Interviewer: The starting design is an 83-residue minibinder: SAEKALRTLEEVRQFVREFREETMAGPKVSRQDIDSFIDMLQMFRASFIRFRDEDAPDNPEIRALVNEIVGMIDEFLAELRAL

Its target is phospholipase A2 from Muroidea: MKLLLLITLLAAGATAHSITRRALWQFRNVIKCTIPGSNPLLEYNNYGCYCGLGGSGTPVDELDRCCQTHDNCYTQAKKLKDCKVLIDNPYTNSYSFTCSGNVVTCSAKNNACEDFICNCDREAAICFSKAPYNKENKGIKC

This is the structural model for those sequences.
């Protein structure tokens, strides 16, 4: 019954929202590899309905659909055995990647969960690089 | 492992340093973005404290590095709140 209350408490404290529990610093680094000169925490936060904390409603544009797909990718990752722990505790378990020529390569040394999450982030960064950025969709209410 | 945790925490420390530099040296961060960054940092901070107190191995180097990162976040929060 009170799953909503539990989600609210987790978001306020240690955060149940996947963005805060994810290796946000790694996702930032993946984006900066793919889109040099970007400031991802500023540009891809508080954008549309799905870019940033939380997510609801109908995606408002192509970039917002990238963020929704990324959120869904993490939701799927949480269903894998041993993946929820990594997503919830990024400080001890993070994926490895290399950046060459603005191309992210997820390391072969990643375990199955790390590899899944690394590819969620890699694909989102590619998606971001192709999507138009519509400034009017920054900071909207959904 | 403790070795992997330390390397991850070193990367997080560098991330906090870069986040602060990009935010404070750059022009024109909106009030909405400042408030969002404060919320993000508070959640991030709470996650590190929980990790230190509940999940981390009993390791002085890990504890010291987590405490350093929390201190850096507190400094950055103070700067954001002054804007």
């Amino acid at each position: 019954m009170k799953l909503l209350l539990l989600i609210t408490l987790l978001a306020a404290g240690a955060t149940a929202h996947s963005i805060t529990r994810r290796a946000l610093w790694q996702f930032r680094n993946v984006i900066k590899c793919t889109i040099p000169g970007s400031n991802p925490l500023l540009e891809y936060n508080n954008y549309g309905c799905y870019c940033g904390l939380g997510g609801s409603g109908t995606p408002v544009d192509e970039l917002d659909r990238c963020c929704q797909t990324h959120d869904n990718c993490y939701t799927q990752a949480k269903k894998l055995k041993d993946c929820k722990v990594l997503i919830d505790n990024p400080y001890t378990n993070s994926y490895s990647f290399t950046c060459s020529g603005n191309v992210v390569t997820c390391s072969a040394k990643n375990n199955a969960c790390e590899d899944f999450i690394c590819n969620c982030d890699r694909e989102a960064a590619i998606c971001f690089s192709k999507a138009p950025y519509n400034k009017e969709n920054k900071g909207i209410k959904c | 492992s403790a070795e992997k945790a330390l390397r991850t925490l070193e990367e997080v420390r560098q991330f906090v340093r870069e986040f602060r530099e990009e935010t404070m040296a750059g022009p024109k961060v909106s009030r909405q973005d400042i408030d969002s960054f404060i919320d993000m940092l508070q959640m991030f901070r709470a996650s590190f404290i929980r990790f230190r107190d509940e999940d981390a191995p009993d390791n002085p180097e890990i504890r010291a590095l987590v405490n350093e990162i929390v201190g850096m976040i507190d400094e950055f929060l103070a700067e954001l709140r002054a804007l």

How does the binder sit?

Designer: Its first helix lies against target Trp25, Arg28 and Leu41, and its second against target Leu42, Asn46 and Tyr91. Salt bridges reach target Arg28, Lys32, Glu114 and Lys138. All structures and outcomes here are computed, not measured.

Interviewer: The first step changes binder Thr8 to Phe. Does it help, hurt or do nothing?

Designer: Thr8 rests against target Trp25 and Tyr91. The change is predicted to hurt badly. No reliable pose emerges, perhaps because a ring cannot fit there. The start remains the parent, the best design so far.

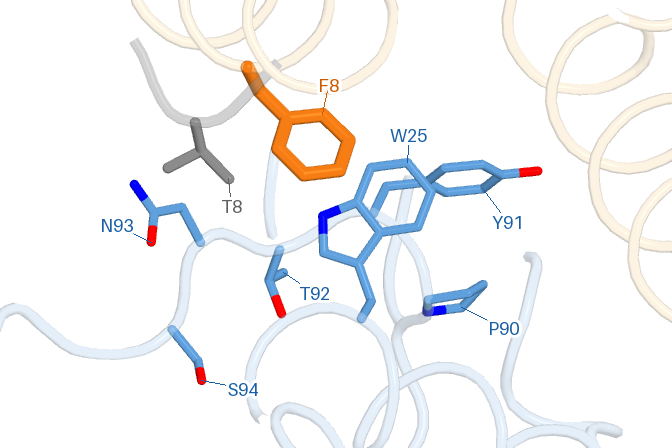
Binder Thr8 to Phe near target Trp25 and Tyr91, with the old side chain gray, the new one orange and target residues blue. Here and below, any dashes link polar atoms that lie close in one sampled model; the description keeps to bonds found in a majority of the models.

Interviewer: Is the Phe44 to Glu variant predicted to be a stronger binder?

Designer: Binder Phe44 leans on target Tyr91. Yes, it is modelled as stronger and becomes the parent. The pose shifts and Glu44 hydrogen-bonds to that tyrosine, suggesting this spot suits a hydrogen-bond acceptor.

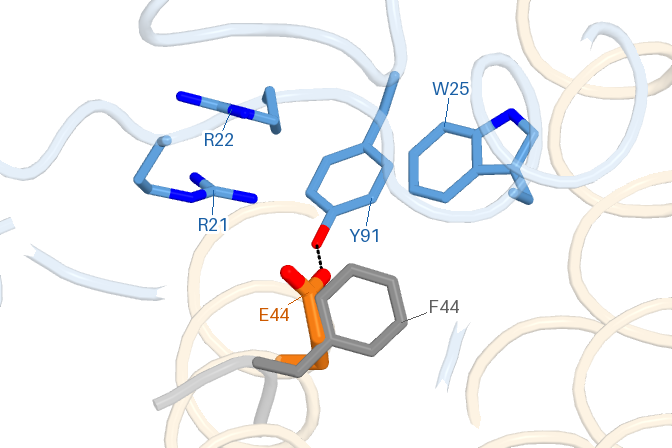
Binder Phe44 to Glu, with target Arg21, Arg22, Trp25 and Tyr91.

Interviewer: Do Phe19 to Trp and Gly26 to Val together gain predicted affinity?

Designer: Binder Phe19 touches target Leu41, while Gly26, in a loop, has no stable partner. Yes, predicted affinity improves, and both carry forward. Trp19 keeps that contact and Val26 reaches target Leu42. Covering more of these hydrophobic leucines probably helps, though neither change can take sole credit.

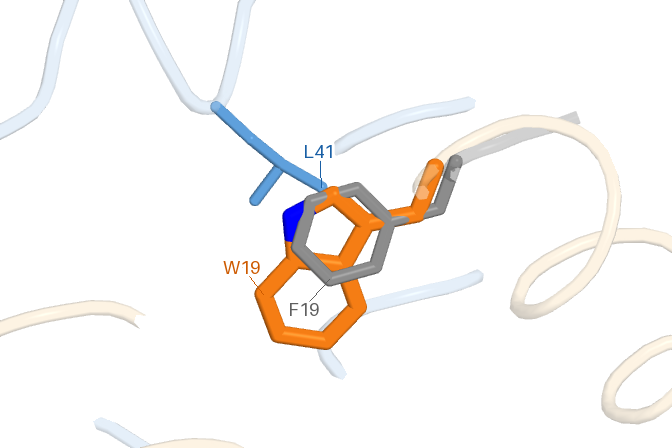
Binder Phe19 to Trp beside target Leu41.

Interviewer: Rate Glu44 to Lys: helps, hurts or neutral?

Designer: In this parent, Glu44 only grazes target Arg21, Leu24, Trp25 and Tyr91. Lysine hurts greatly in the prediction. It brushes target Arg21 and Arg22, whose positive charges may repel it.

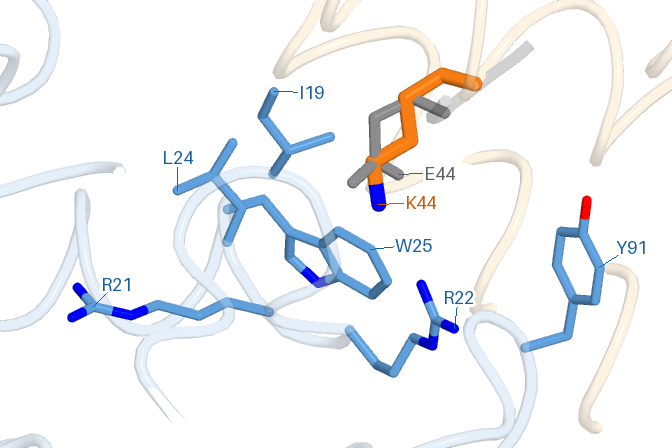
Binder Glu44 to Lys among target Arg21, Arg22, Trp25 and Tyr91.

Interviewer: Are Ala5 to Lys and Glu18 to Met expected to make a stronger binder?

Designer: In the binder's first helix, Ala5 skims target Tyr91 and Thr92, and Glu18 forms a salt bridge with target Arg28. No, it is predicted to be far weaker. Lys5 stays peripheral, while Met18 touches the arginine without pairing with its charge. That may be the cost, along with a lost bridge from binder Glu22 to target Lys32.

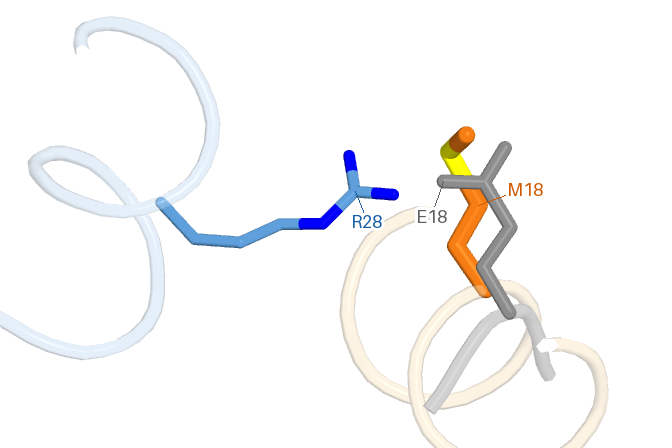
Binder Glu18 to Met beside target Arg28.

Interviewer: Does Thr8 to Ser with Val29 to Glu raise predicted affinity?

Designer: Binder Thr8 meets target Trp25 and Tyr91, and the binder's loop residue Val29 grazes target Leu42. No, computed affinity falls sharply. Ser8 trades the ring contacts for a hydrogen bond to target Ser94, and Glu29 finds no lasting partner. Threonine's methyl group may matter, but it isn't tested alone.

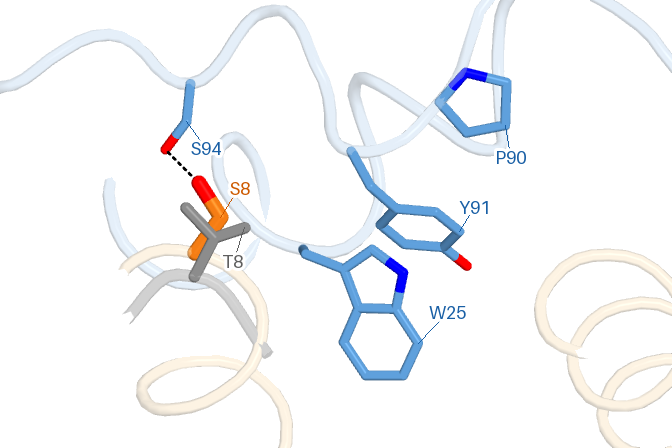
Binder Thr8 to Ser, with target Trp25, Tyr91 and Ser94.

Interviewer: How do you rate Asp33 to Phe?

Designer: Asp33, on the binder's second helix, touches target Leu42, hydrogen-bonds to target Asn46 and pairs with target Lys138. The change is predicted to hurt severely, leaving no dependable pose. A likely reason is that phenylalanine can make neither polar interaction.

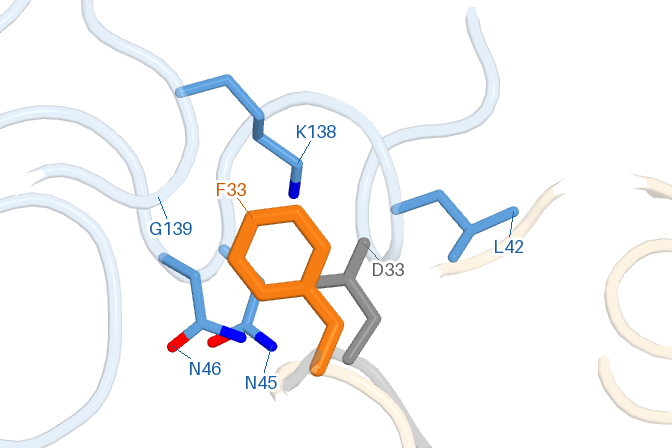
Binder Asp33 to Phe, laid onto the parent's pose, with target Leu42, Asn46 and Lys138.

Interviewer: Is the Glu18 to Asp variant modelled as stronger?

Designer: Binder Glu18 lies along target Arg28 and pairs with its charge. No, it is predicted to bind about as well, so the parent stays. Asp18 keeps both interactions, suggesting that charge matters more than length.

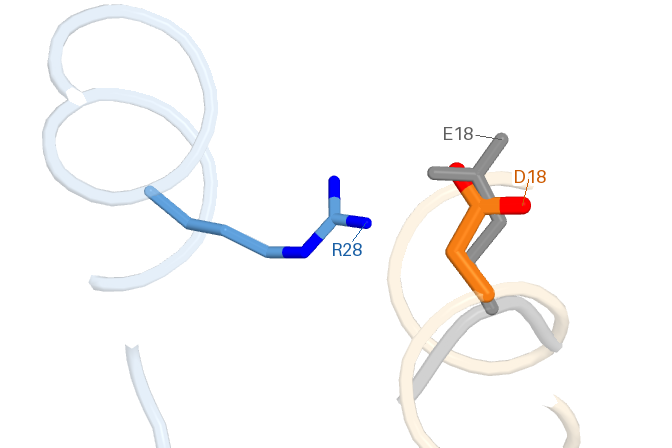
Binder Glu18 to Asp beside target Arg28.

Interviewer: Is Glu44 to Met a predicted gain in affinity?

Designer: Binder Glu44 sits loosely near target Arg21 and Tyr91. No, it reduces modelled affinity. The pose moves, Met44 holds no steady contact, and binder Ser47 loses its hydrogen bond to target Tyr91. With Phe and Lys also behind Glu, this position seems to prefer an acid.

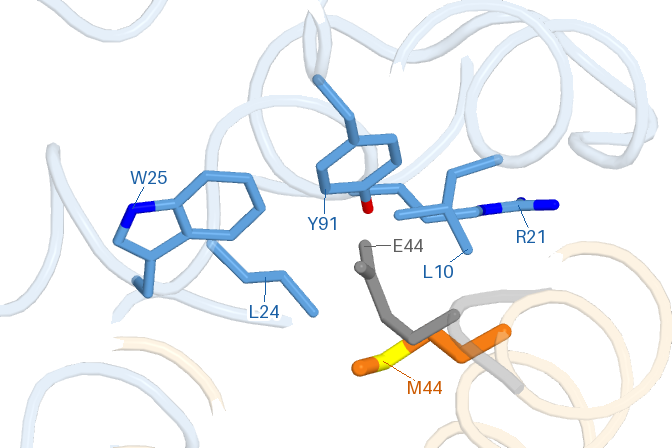
Binder Glu44 to Met, with target Arg21, Leu24, Trp25 and Tyr91.

Interviewer: Rate Glu18 to Ile together with Val26 to Met.

Designer: Binder Glu18 bridges to target Arg28, and Val26 covers target Leu42. The pair hurts heavily in the prediction. Ile18 loses touch with the target and Met26 meets target Asn39 instead. Either lost contact could contribute.

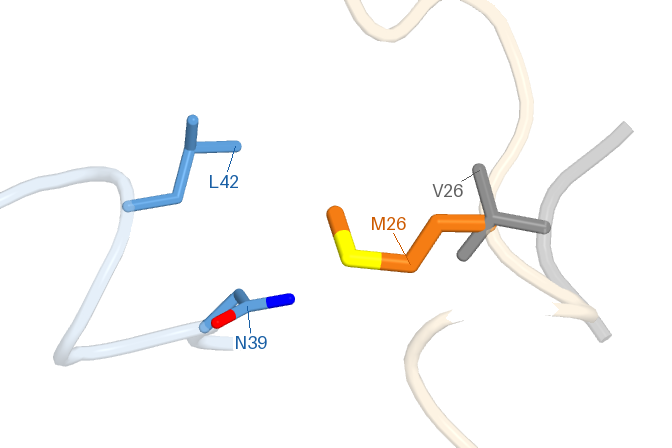
Binder Val26 to Met near target Asn39 and Leu42, with the parent laid onto the new pose.

Interviewer: Should we expect a stronger binder from Phe15 to Leu with Phe48 to Gln?

Designer: Binder Phe15 nestles among target Leu24, Trp25, Arg28 and Leu41, while Phe48 meets target Tyr91. No, it is predicted to be weaker. Gln48 keeps its contact and adds a hydrogen bond, but Leu15 no longer reaches target Leu41, which may explain the decline.

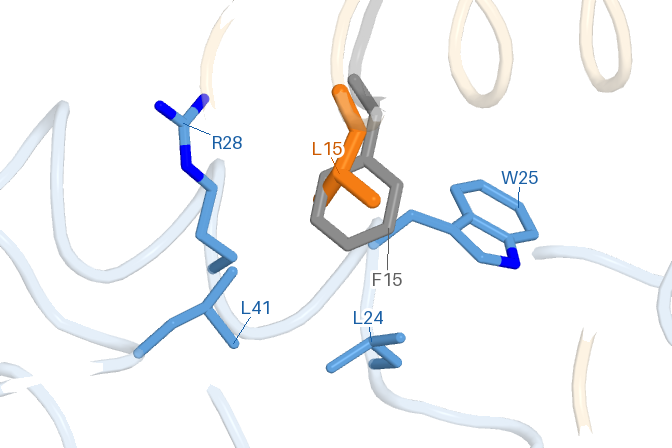
Binder Phe15 to Leu among target Leu24, Trp25, Arg28 and Leu41.

Interviewer: Do Thr23 to Met and Met40 to Trp improve computed affinity?

Designer: Binder Thr23 lightly touches target Leu42, as Met40 does target Leu24, Leu41 and Asn45. No, predicted affinity drops steeply. Both new side chains press against their neighbouring leucines, but binder Phe15 loses target Leu24 and Leu41. The added bulk may displace better packing.

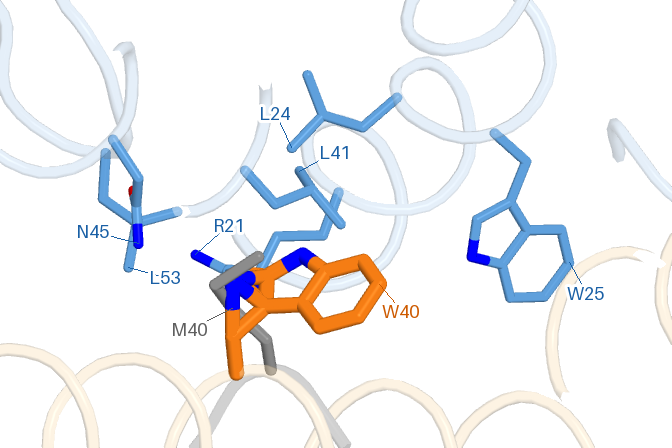
Binder Met40 to Trp, with target Leu24, Leu41 and Asn45.

Interviewer: And Met40 to Gly: helpful, harmful or neutral?

Designer: Binder Met40 makes only those glancing contacts from the second helix. The change is predicted to be very harmful, with no convincing pose. The contacts alone don't explain that; glycine may loosen the helix or leave a cavity.

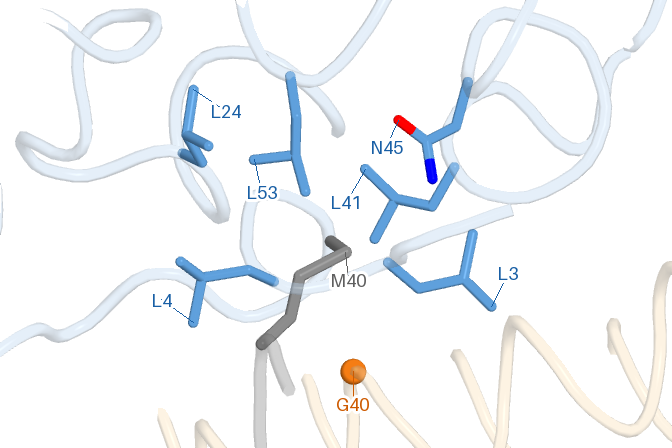
Binder Met40 to Gly near target Leu24, Leu41, Asn45 and Leu53.

Interviewer: Is the Trp19 to Met variant predicted to bind more strongly?

Designer: Binder Trp19 rests on target Leu41. No, it is modelled as much weaker. Met19 keeps that contact, but binder Glu18 and Val26 lose their packing against target Arg28 and Leu42, respectively. An aromatic ring may help seat these neighbours.

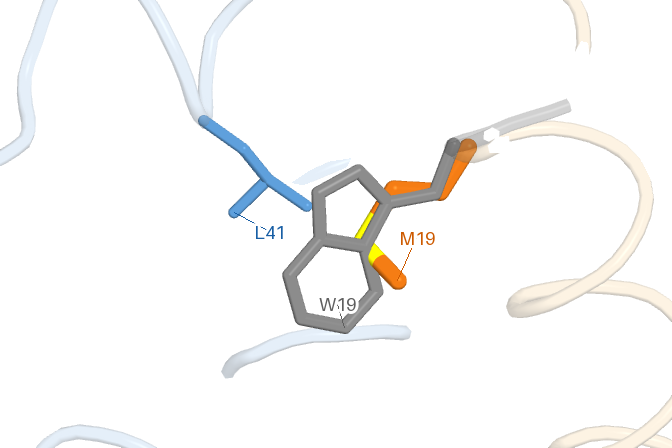
Binder Trp19 to Met beside target Leu41.

Interviewer: Does Asp33 to Met bring a predicted affinity gain?

Designer: Binder Asp33 engages target Leu42, Asn46 and Lys138. No, computed affinity falls. Met33 retains only the leucine, so hydrophobic contact apparently cannot replace the hydrogen bond and salt bridge.

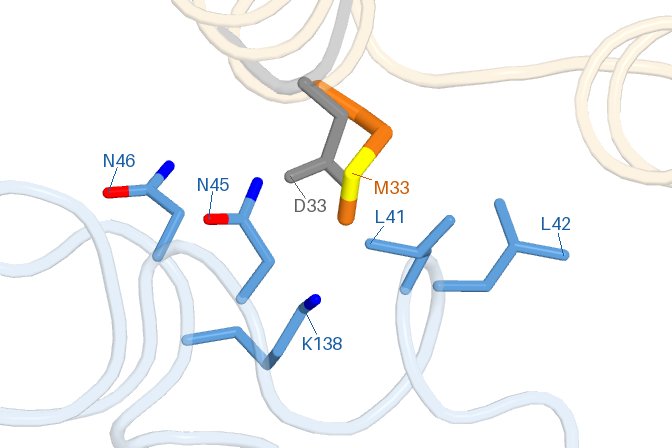
Binder Asp33 to Met, with target Leu42, Asn46 and Lys138.

Interviewer: How does Glu22 to Gly with Asp33 to Asn rate?

Designer: Binder Glu22 bridges to target Arg28 and Lys32, and Asp33 to target Lys138. The pair is predicted to hurt badly, and no trustworthy pose remains. Removing both charges is a plausible cause, though glycine could also unsettle the first helix.

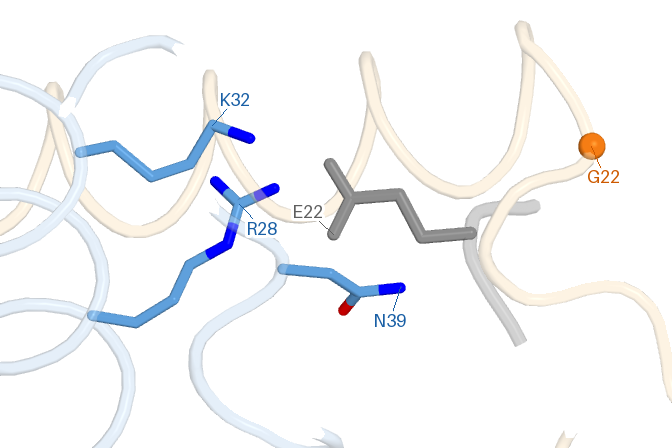
Binder Glu22 to Gly, laid onto the parent's pose, with target Arg28, Lys32 and Asn39.

Interviewer: Is the variant with Glu11 to Val and Glu18 to Arg modelled as stronger?

Designer: Binder Glu11 skims target Trp25, and Glu18 pairs with target Arg28. No, predicted binding is far weaker. Neither replacement holds a contact, and the two arginines probably repel. Every variant lacking an acid at binder position 18 fares poorly, although each carries a second change.

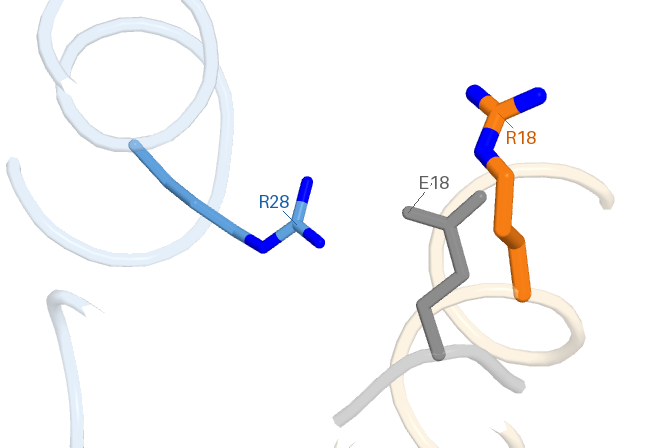
Binder Glu18 to Arg beside target Arg28.

Interviewer: Is Phe48 to Leu expected to gain affinity?

Designer: Binder Phe48 lies against target Tyr91. Yes, predicted affinity improves, and this becomes the parent. Leu48 keeps the contact, and binder Val12 now reaches the same tyrosine. The smaller side chain may let that ring settle between the helices, even though binder Arg50 comes near the like-charged target Arg21.

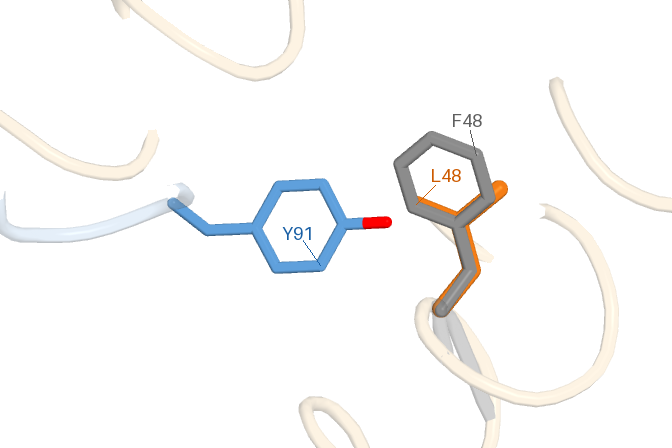
Binder Phe48 to Leu beside target Tyr91.

Interviewer: Rate Asp33 to Pro with Arg50 to Ala.

Designer: Binder Asp33 still holds target Leu42, Asn46 and Lys138, while Arg50 sits near target Arg21. The pair hurts greatly in the prediction. Ala50 has no stable contact, and Pro33 merely brushes the leucine. Losing the polar bonds, and perhaps distorting the helix, likely outweighs any relief from repulsion.

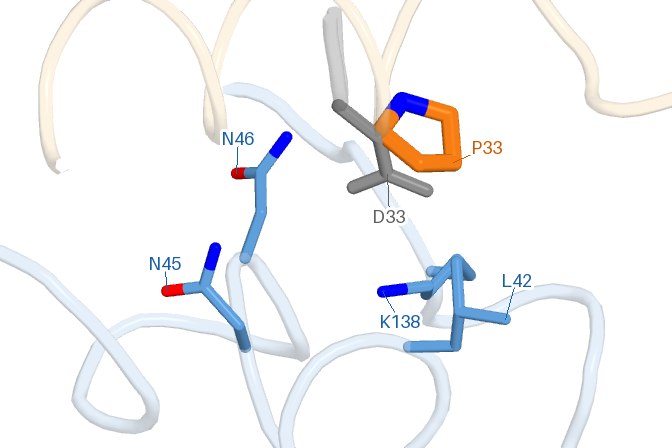
Binder Asp33 to Pro, with target Leu42, Asn46 and Lys138.

Interviewer: Which design ranks highest overall?

Designer: The one carrying Phe19 to Trp, Gly26 to Val, Phe44 to Glu and Phe48 to Leu. Its interface is confidently modelled, and it is predicted to bind far better than the start: SAEKALRTLEEVRQFVREWREETMAVPKVSRQDIDSFIDMLQMERASLIRFRDEDAPDNPEIRALVNEIVGMIDEFLAELRAL

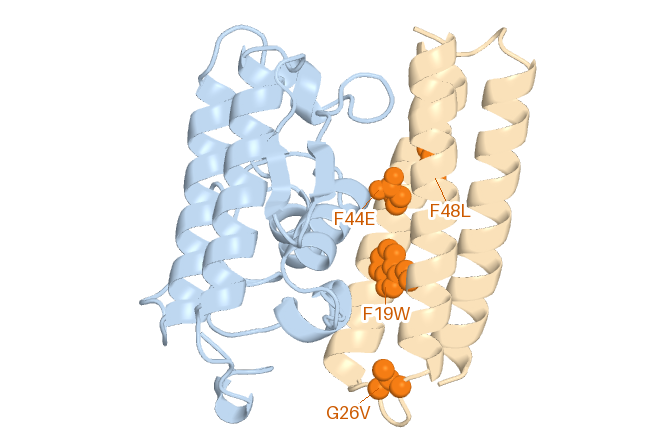
The whole final complex, with the target pale blue, the binder pale orange and the side chains that differ from the start as orange spheres.

Interviewer: What does this target want from a binder?

Designer: The predictions favor acids facing its positive charges: binder Glu or Asp at 18 for target Arg28, Glu22 for target Arg28 and Lys32, and Asp33 for target Lys138. Of these, only Asp33 has its charge removed in isolation. They also favor binder Glu44 near target Tyr91 and Arg21.

For packing, they favor fitted shapes: binder Thr8 and Phe15 against target Trp25, Trp19 and Val26 over target Leu41 and Leu42, and Leu48 against target Tyr91, with Met40 retained. On the binder, they argue against neutralizing or reversing the acids, putting large rings at 8 or 40, shrinking 15 or 19, and placing glycine or proline in the contact helices, though several of those cautions rest on paired changes.